The target is a bacterial DUF2058 domain-containing protein.

Target sequence: MGLSLQDQLLKAGVADKKQANKANKEKRAQRKENKGKNNTPEINKTRQEQLAQAKRSAELNRQFNREKEKQEKLAQVKQLIEENHLDLRKYENPYYFKVGNKIKKLYVNDEITKKLGQGELAIVTLNSVYEIVPANVARKIADRDPDALVVLHKPEEES

Starting nanobody (VHH), numbered sequentially along the chain: QVQLQESGGGLVQAGGSLRLSCAASERIPDNYQVGWFRQAPGREREFLAQILWGFARTYYAESVKDRTTISRDNAKNTVYLEMNNLNADDTGIYFCAAVEDSSSRPPAPFDYWGQGTQVTVSS

Modelled complex:
């Protein structure tokens, strides 16, 4: 027979009180130490300045990390495009598509036009360069930069 | 408004190589094509090569692709043309050109042209 329900609650309560008492003891000791060092007005000003500097440094680190992550995602998009884009240089048939209120074109052939319409190929962009990639690659690109996906048609349903 | 300035021309011996530079006055956007042409006296300009700036994707005229390299240095806003095994037919004025066009079949419809640099191949 294990512990009764009341014993289990008391053990849980004792463990919680033990940790709370330990945390309060450590917090109280730290306050006494700080109070002894920070009872002068000038020491209190220095602590306030150190806290403000720490906040500024933390915000700068967060800003750096956000920019680093953004650049890493854009580099991944560029690599995905470089590795998977179709070579359109020998084709002559224009394919028009909208980007916002502008009309852009790529040169393709009939097979590529058909696959674009069927959603097997997609149009993606990076820095106003437009490329055609397989649809599965376009989805990976969009996961990293949703604005990079320009054209991805849904396949027509078969009855 | 992109301004282009070629350099590196001059006299070259037959069988030698040339290396031309073309510096842009401004940062070249990723969706620009930058290319090289040449013109012998009394002839039309001949397309040689082009590069899509952002991806460094190259395209070469068939007549020169086996001995020609186009490249760029993004930090210096500069495109280069290297051509090996020169002969007298390579004599002419070499032009750098640029256009905002990532979608046209090569050669792109270049809008901005440098002044050109003379290359003379002697035997």
């Amino acid at each position: 027979m294990g512990l009764s329900l009341q014993d289990q609650l008391l053990k849980a309560g004792v463990a919680d009180k033990k940790q709370a008492n330990k945390a309060n003891k450590e917090k109280r000791a730290q306050r006494k130490e700080n109070k002894g060092k920070n009872n002068t007005p000038e020491i209190n000003k220095t602590r306030q300045e150190q806290l403000a500097q720490a906040k500024r440094s933390a915000e700068l680190n967060r800003q750096f990390n956000r920019e680093k992550e953004k650049q890493e995602k854009l580099a991944q998009v560029k690599q995905l495009i470089e590795e998977n884009h179709l070579d359109l240089r020998k084709y002559e048939n224009p394919y028009y598509f909208k980007v916002g209120n502008k009309i852009k074109k790529l040169y393709v052939n009939d097979e590529i036009t058909k696959k674009l319409g069927q959603g097997e190929l997609a149009i993606v962009t990076l820095n106003s360069v437009y490329e055609i990639v397989p649809a599965n690659v376009a989805r990976k690109i969009a996961d990293r930069d949703p604005d990079a996906l320009v054209v991805l048609h849904k396949p027509e349903e078969e009855s | 408004q992109v301004q282009l300035q070629e350099s590196g021309g001059g006299l070259v011996q037959a069988g030698g190589s040339l290396r031309l530079s073309c510096a842009a006055s401004e940062r070249i956007p990723d969706n620009y094509q930058v290319g090289w042409f040449r013109q012998a006296p009394g002839r039309e300009r001949e397309f040689l090569a082009q590069i899509l700036w952002g991806f460094a994707r190259t395209y070469y005229a068939e007549s020169v692709k086996d001995r020609t390299t186009i490249s760029r240095d993004n930090a210096k806003n500069t495109v280069y043309l290297e051509m090996n095994n020169l002969n007298a037919d390579d004599t002419g004025i070499y032009f750098c050109a640029a256009v905002e066009d990532s979608s046209s079949r090569p050669p792109a419809p270049f809008d901005y042209w440098g002044q050109g640099t003379q290359v003379t191949v002697s035997s």

All structures and binding effects described here are model predictions, not experimental findings.

Adding Q33N, T58P and S102T to the starting binder should make binding tighter, and this design becomes the current lead. Position 33 in CDR1 has no lasting contact with the target before or after. In CDR2, P58 only grazes target R89, to which T58 made a backbone hydrogen bond, and in CDR3, T102 touches target V129 more lightly than S102 did. These contacts do not explain the gain.

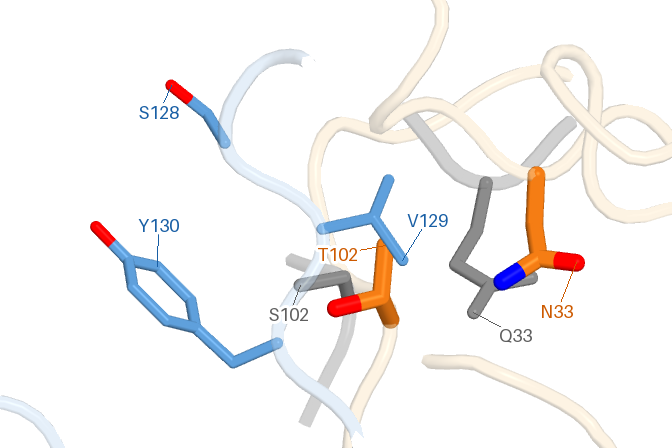
S102T and Q33N with target S128, V129 and Y130; in close-ups, old side chains are gray, new ones orange and target residues blue. Each close-up shows one of several predicted models, with close polar atoms joined by dashes; the text goes by what most predictions agree on, which may be fewer bonds.

Computationally, the binder carrying F55S compares very unfavorably with the current lead. The CDR2 phenylalanine lies against target K78, I81 and E82 on a helix and L126 and V129 on the neighboring strands. With serine, the binder can no longer be placed reliably. A small polar group probably cannot replace a ring that covers both aliphatic residues and the carbon stems of charged ones.

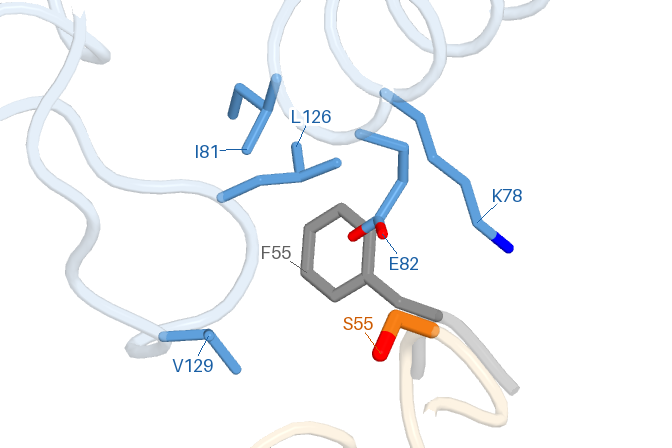
F55S with target K78, I81, E82, L126 and V129.

Predicted binding after P58A, T102S and P106V is on par with that of the current lead, which is retained. A58 gives up a faint contact with target R89, S102 hydrogen bonds to the backbone of target S128, and V106 in CDR3 rests against R89 as proline did. Binder R105 loses its salt bridge to target E92 but meets target Y107, so gains and losses may cancel.

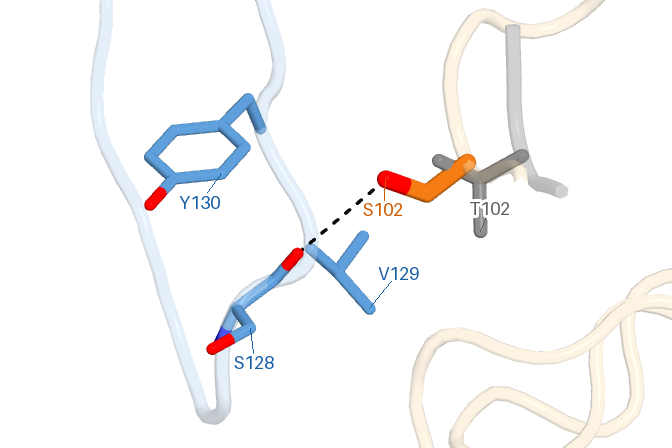
T102S with target S128, V129 and Y130.

The computed effect of G54I, P58R and S103R on binding is negative. In CDR2, I54 keeps the backbone hydrogen bond to target K78 and adds contacts with L126, N127 and V129, while R58 makes no lasting contact. Where S103 in CDR3 only skimmed the target, R103 lies against L106, bonds to the Y130 backbone and pairs with E131. The added contacts leave the decline unexplained, and none of the substitutions is kept.

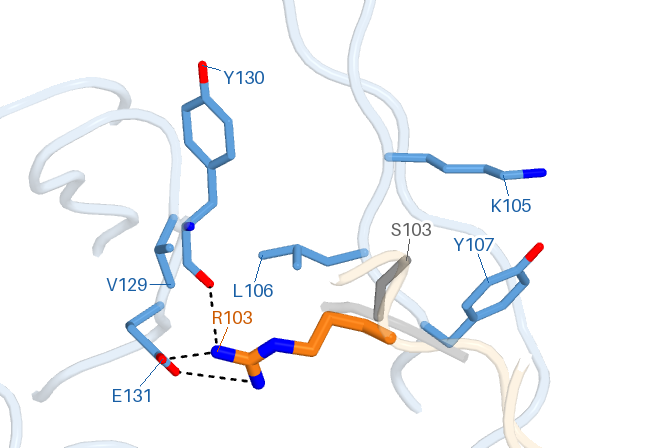
S103R with target K105, L106, Y107, V129, Y130 and E131.

With P106D, predicted binding worsens. Aspartate might seem a natural partner for target R89, yet it loses the contact that proline made there, and binder R105 loses its salt bridge to target E92. This site may prefer a nonpolar surface against the arginine to an opposite charge.

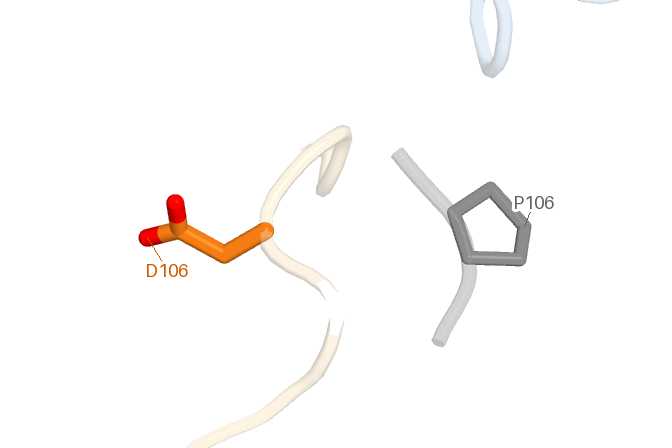
P106D, with the old binder laid onto the new pose and no target residue near enough to draw.

The model indicates that D30N, F55E and Y59D greatly weaken the interface, and it finds no dependable pose. In the current lead, D30 in CDR1 hydrogen bonds to target N127, F55 covers the patch around target I81, and Y59 in CDR2 leans on target R89. Given the result for F55S, replacing that ring with a charge could suffice, although the other substitutions may contribute.

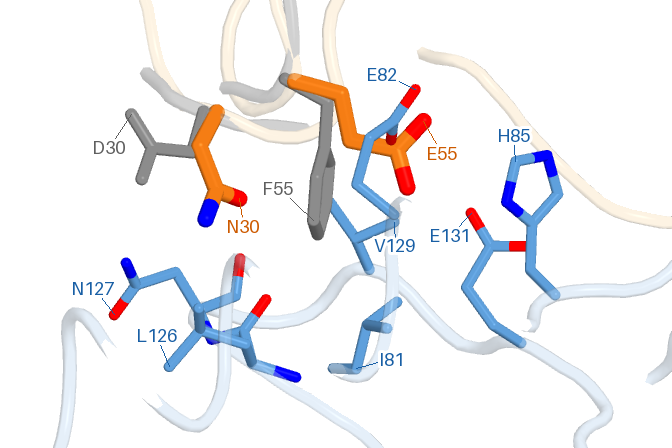
F55E and D30N, laid onto the earlier design's pose, with target I81, E82, H85, L126, N127, V129 and E131.

Introducing D30Q, N31D and S103N should make binding weaker. Q30 still touches target N127 but lacks the hydrogen bond, D31 in CDR1 retains the contact with target S128, and N103 only brushes target L88, R89 and L106. The salt bridge from binder R105 to target E92 also disappears. The lost polar interactions are a plausible cause, and the current lead stands.

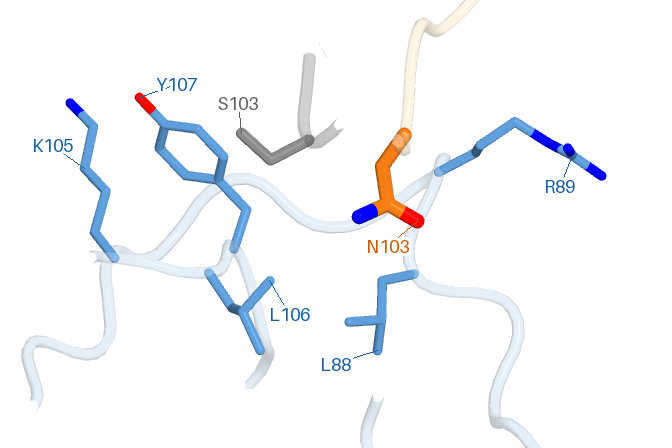
S103N with target L88, R89, K105, L106 and Y107.

In the calculations, the binder carrying Y59F, S103R and P106Y binds far less favorably than the current lead. F59 stays against target R89, and R103 again reaches target E131 and the Y130 backbone, but Y106 loses proline's contact with R89. That loss echoes P106D, though its share of the cost cannot be separated from those of the added arginine and the missing hydroxyl at 59.

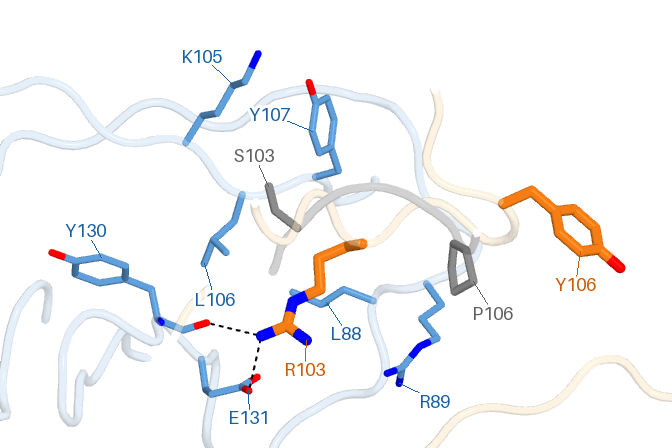
S103R and P106Y with target L88, R89, K105, L106, Y107, Y130 and E131.

Predicted binding after G54F is better than that of the current lead, which this design replaces. Glycine offered only a backbone hydrogen bond to target K78. Phenylalanine preserves it and lays a ring against target K78, L126, N127 and V129, probably extending the buried surface beside binder F55. Isoleucine reached much of the same patch, so the earlier decline with G54I may have come from its companion substitutions.

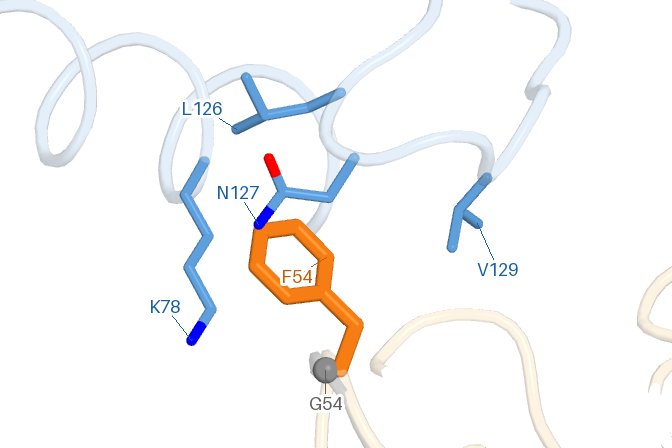
G54F with target K78, L126, N127 and V129.

The modelled effect of F54L, T102I and S104T is neutral, leaving the current lead in place. L54 keeps the ring's interactions except that with target N127, while I102 and T104 in CDR3 merely skim target K105 and Y107, respectively. Binder L52 meets target V129 as F55 leaves it, and a backbone hydrogen bond from binder P58 to target R89 is lost. Position 54 thus appears to accept a large aliphatic side chain too.

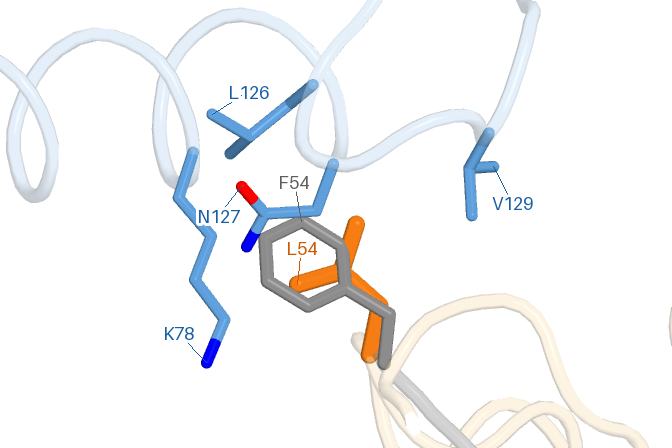
F54L with target K78, L126, N127 and V129.

With T102N, P106W and F110Y, predicted binding improves, and this design becomes the current lead. N102 trades a faint touch on target V129 for contact with target L106. W106 maintains the contact with target R89, offering a broad ring of the kind that often suits arginine, while position 110 in CDR3 stays clear of the target. Binder L52 and R105 gain contacts with target V129 and Y107, respectively. Against this, binder F54 leaves V129, P58 loses its backbone bond to R89, and binder D101 approaches the like charge of target E131. No single substitution can be credited.

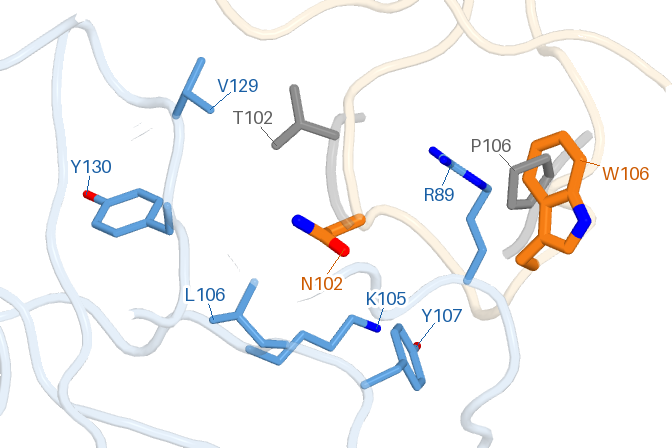
T102N and P106W with target R89, K105, L106, Y107, V129 and Y130.

According to the model, Y59E weakens the interface. Glutamate still lies against target R89, but its charge brings no benefit overall. Elsewhere, binder R57 loses its hydrogen bond to target H85, and binder N102 and R105 lose close packing with target L106 and E92, respectively. The tyrosine may therefore help seat the surrounding loops.

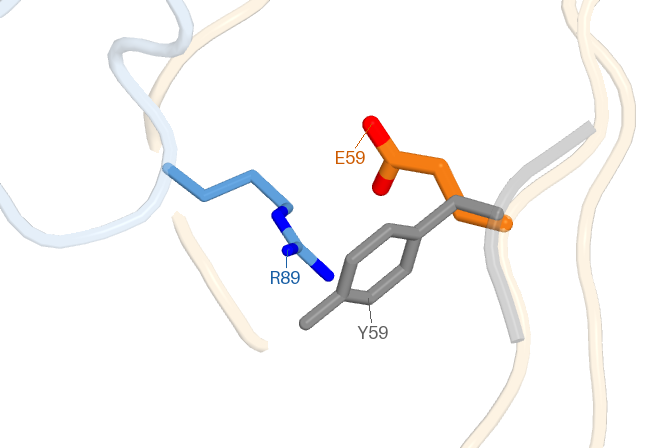
Y59E with target R89.

Adding F54P, R57K and Y59R should make binding much weaker, and no reliable pose emerges. Proline removes the ring beside target K78 and constrains the backbone that bonded to it. Lysine replaces a CDR2 arginine that bridged target E82 and E131 and hydrogen bonded to H85, while R59 would bring positive charge near target R89. Any of these could be damaging.

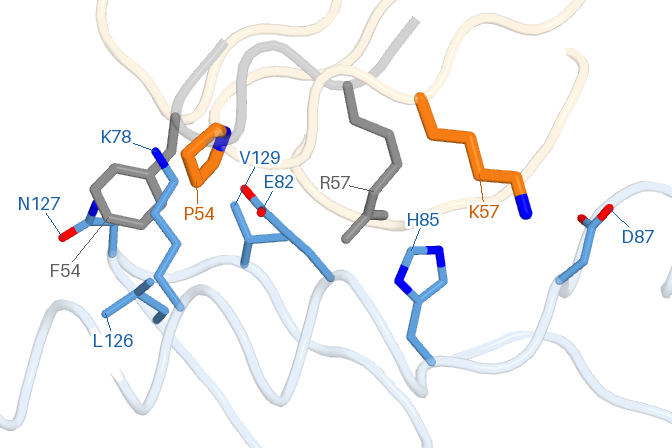
F54P and R57K with target K78, E82, H85, D87, L126, N127 and V129.

Computationally, the binder carrying N31V, Y59Q and R105W compares very poorly with the current lead, and its pose shifts. V31 and Q59 still meet target S128 and R89, respectively. W105 keeps arginine's contact with target Y107 but neither touches E92 nor pairs with its charge. Binder D30 and N102 also lose packing against target N127 and L106, which suggests a broad disturbance that new contacts with target V129 and Y130 do not offset.

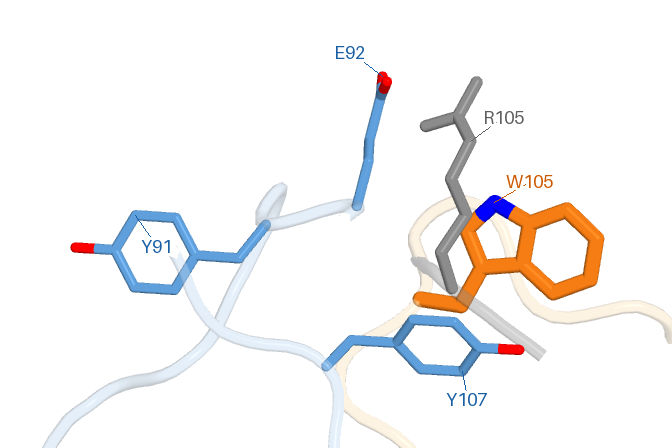
R105W with target Y91, E92 and Y107.

Predicted binding after N31Y, N102Y and S104I is far worse than that of the current lead. Y31 remains against target S128, and I104 loses a light touch on target Y107. Y102 leaves target L106 to lie along V129 and Y130 and bond to the K105 backbone. Binder R105 and W106 meanwhile lose packing against target E92 and R89, so the added bulk may unseat CDR3.

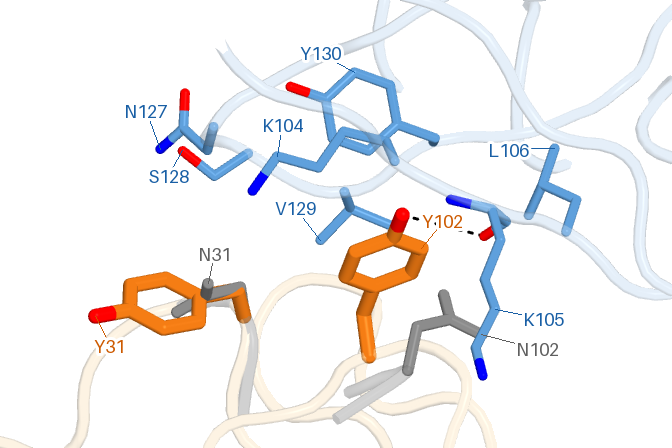
N102Y and N31Y, with the old binder laid onto the new pose, beside target K104, K105, L106 and N127 to Y130.

The computed effect of R57K, Y59H and S103R is strongly negative, and the pose moves. K57 touches target H85 but loses the hydrogen bond to it and the salt bridges to target E82 and E131, suggesting that charge alone cannot replace arginine's forked head. H59 stays against target R89. R103 pairs with E131, but gives up the backbone hydrogen bond that S103 makes to target K105 in the current lead.

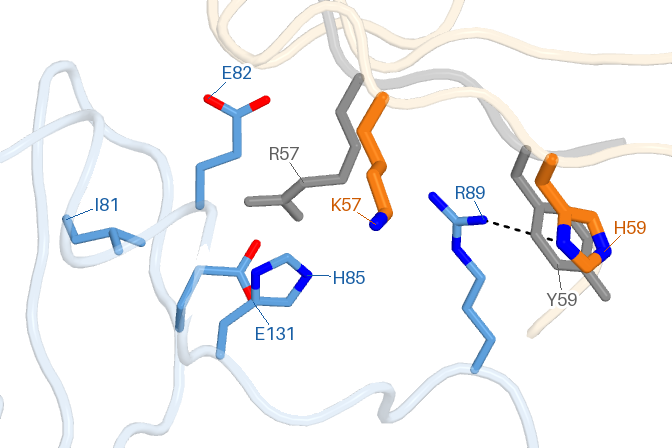
R57K and Y59H with target I81, E82, H85, R89 and E131.

With N31R, R57Y and R105Y, predicted binding worsens sharply. R31 only grazes target S128 and V129. Y57 preserves the interactions with target H85, and Y105 still lies against target E92 and Y107, but the salt bridges of both arginines are gone, as is the contact between binder W106 and target R89. Preserving contact without complementary charge appears insufficient on this acidic surface.

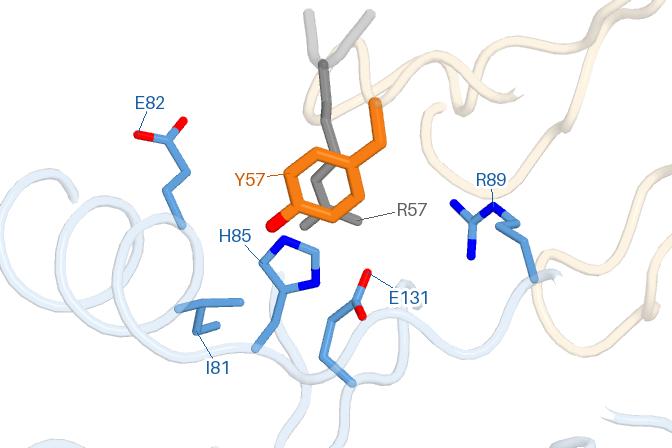
R57Y with target I81, E82, H85, R89 and E131.

The model indicates that F54G, N102S and W106P, which restore the starting residues at these positions, greatly weaken the interface. G54 retains only the backbone bond to target K78, S102 moves from target L106 to V129, and P106 still meets target R89. Binder S104 gains contact with target L88, while binder R105 loses packing against target E92. The decline is consistent with the earlier gains at these positions.

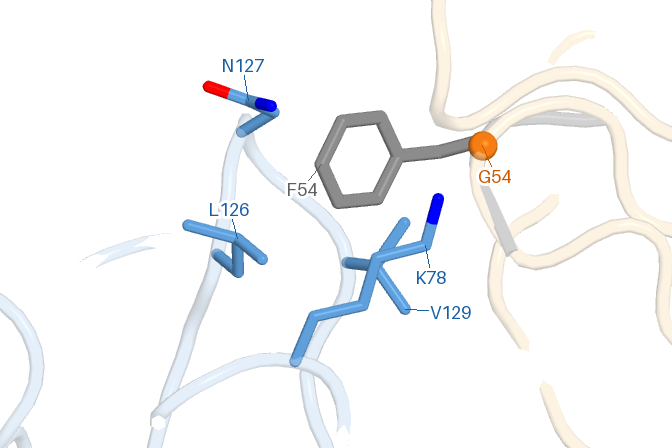
F54G with target K78, L126, N127 and V129.

The best design overall carries Q33N, G54F, T58P, S102N, P106W and F110Y. It has a confidently modelled interface and is predicted to bind far better than the starting nanobody.

Its sequence is: QVQLQESGGGLVQAGGSLRLSCAASERIPDNYNVGWFRQAPGREREFLAQILWFFARPYYAESVKDRTTISRDNAKNTVYLEMNNLNADDTGIYFCAAVEDNSSRWPAPYDYWGQGTQVTVSS

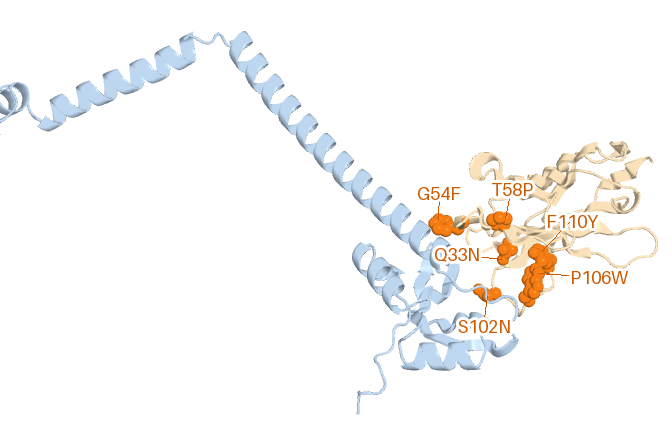
The whole final complex, with the target pale blue, the binder pale orange and side chains that differ from the start as orange spheres.

For this target, the predictions favor a hydrophobic CDR2 surface covering target K78, I81, L126 and V129. Single substitutions support phenylalanine at binder positions 54 and 55, with leucine apparently tolerated at 54, and tyrosine over glutamate at 59, against target R89. Combined substitutions, which are less conclusive, favor binder R57 for target E82, H85 and E131, binder R105 for target E92 and Y107, and binder D30 for its hydrogen bond to target N127. In CDR3, the preferred combination places asparagine at 102 against target L106, serine at 103 beside the target K105 backbone, and tryptophan at 106 against R89.

The predictions disfavor small or charged residues at binder position 55, acidic residues at 59 or 106 despite the nearby target arginine, and replacing R57 or R105 with aromatic residues. Every design with arginine at 103 also fares worse despite its new salt bridge, so an added contact is best judged by how the whole interface responds.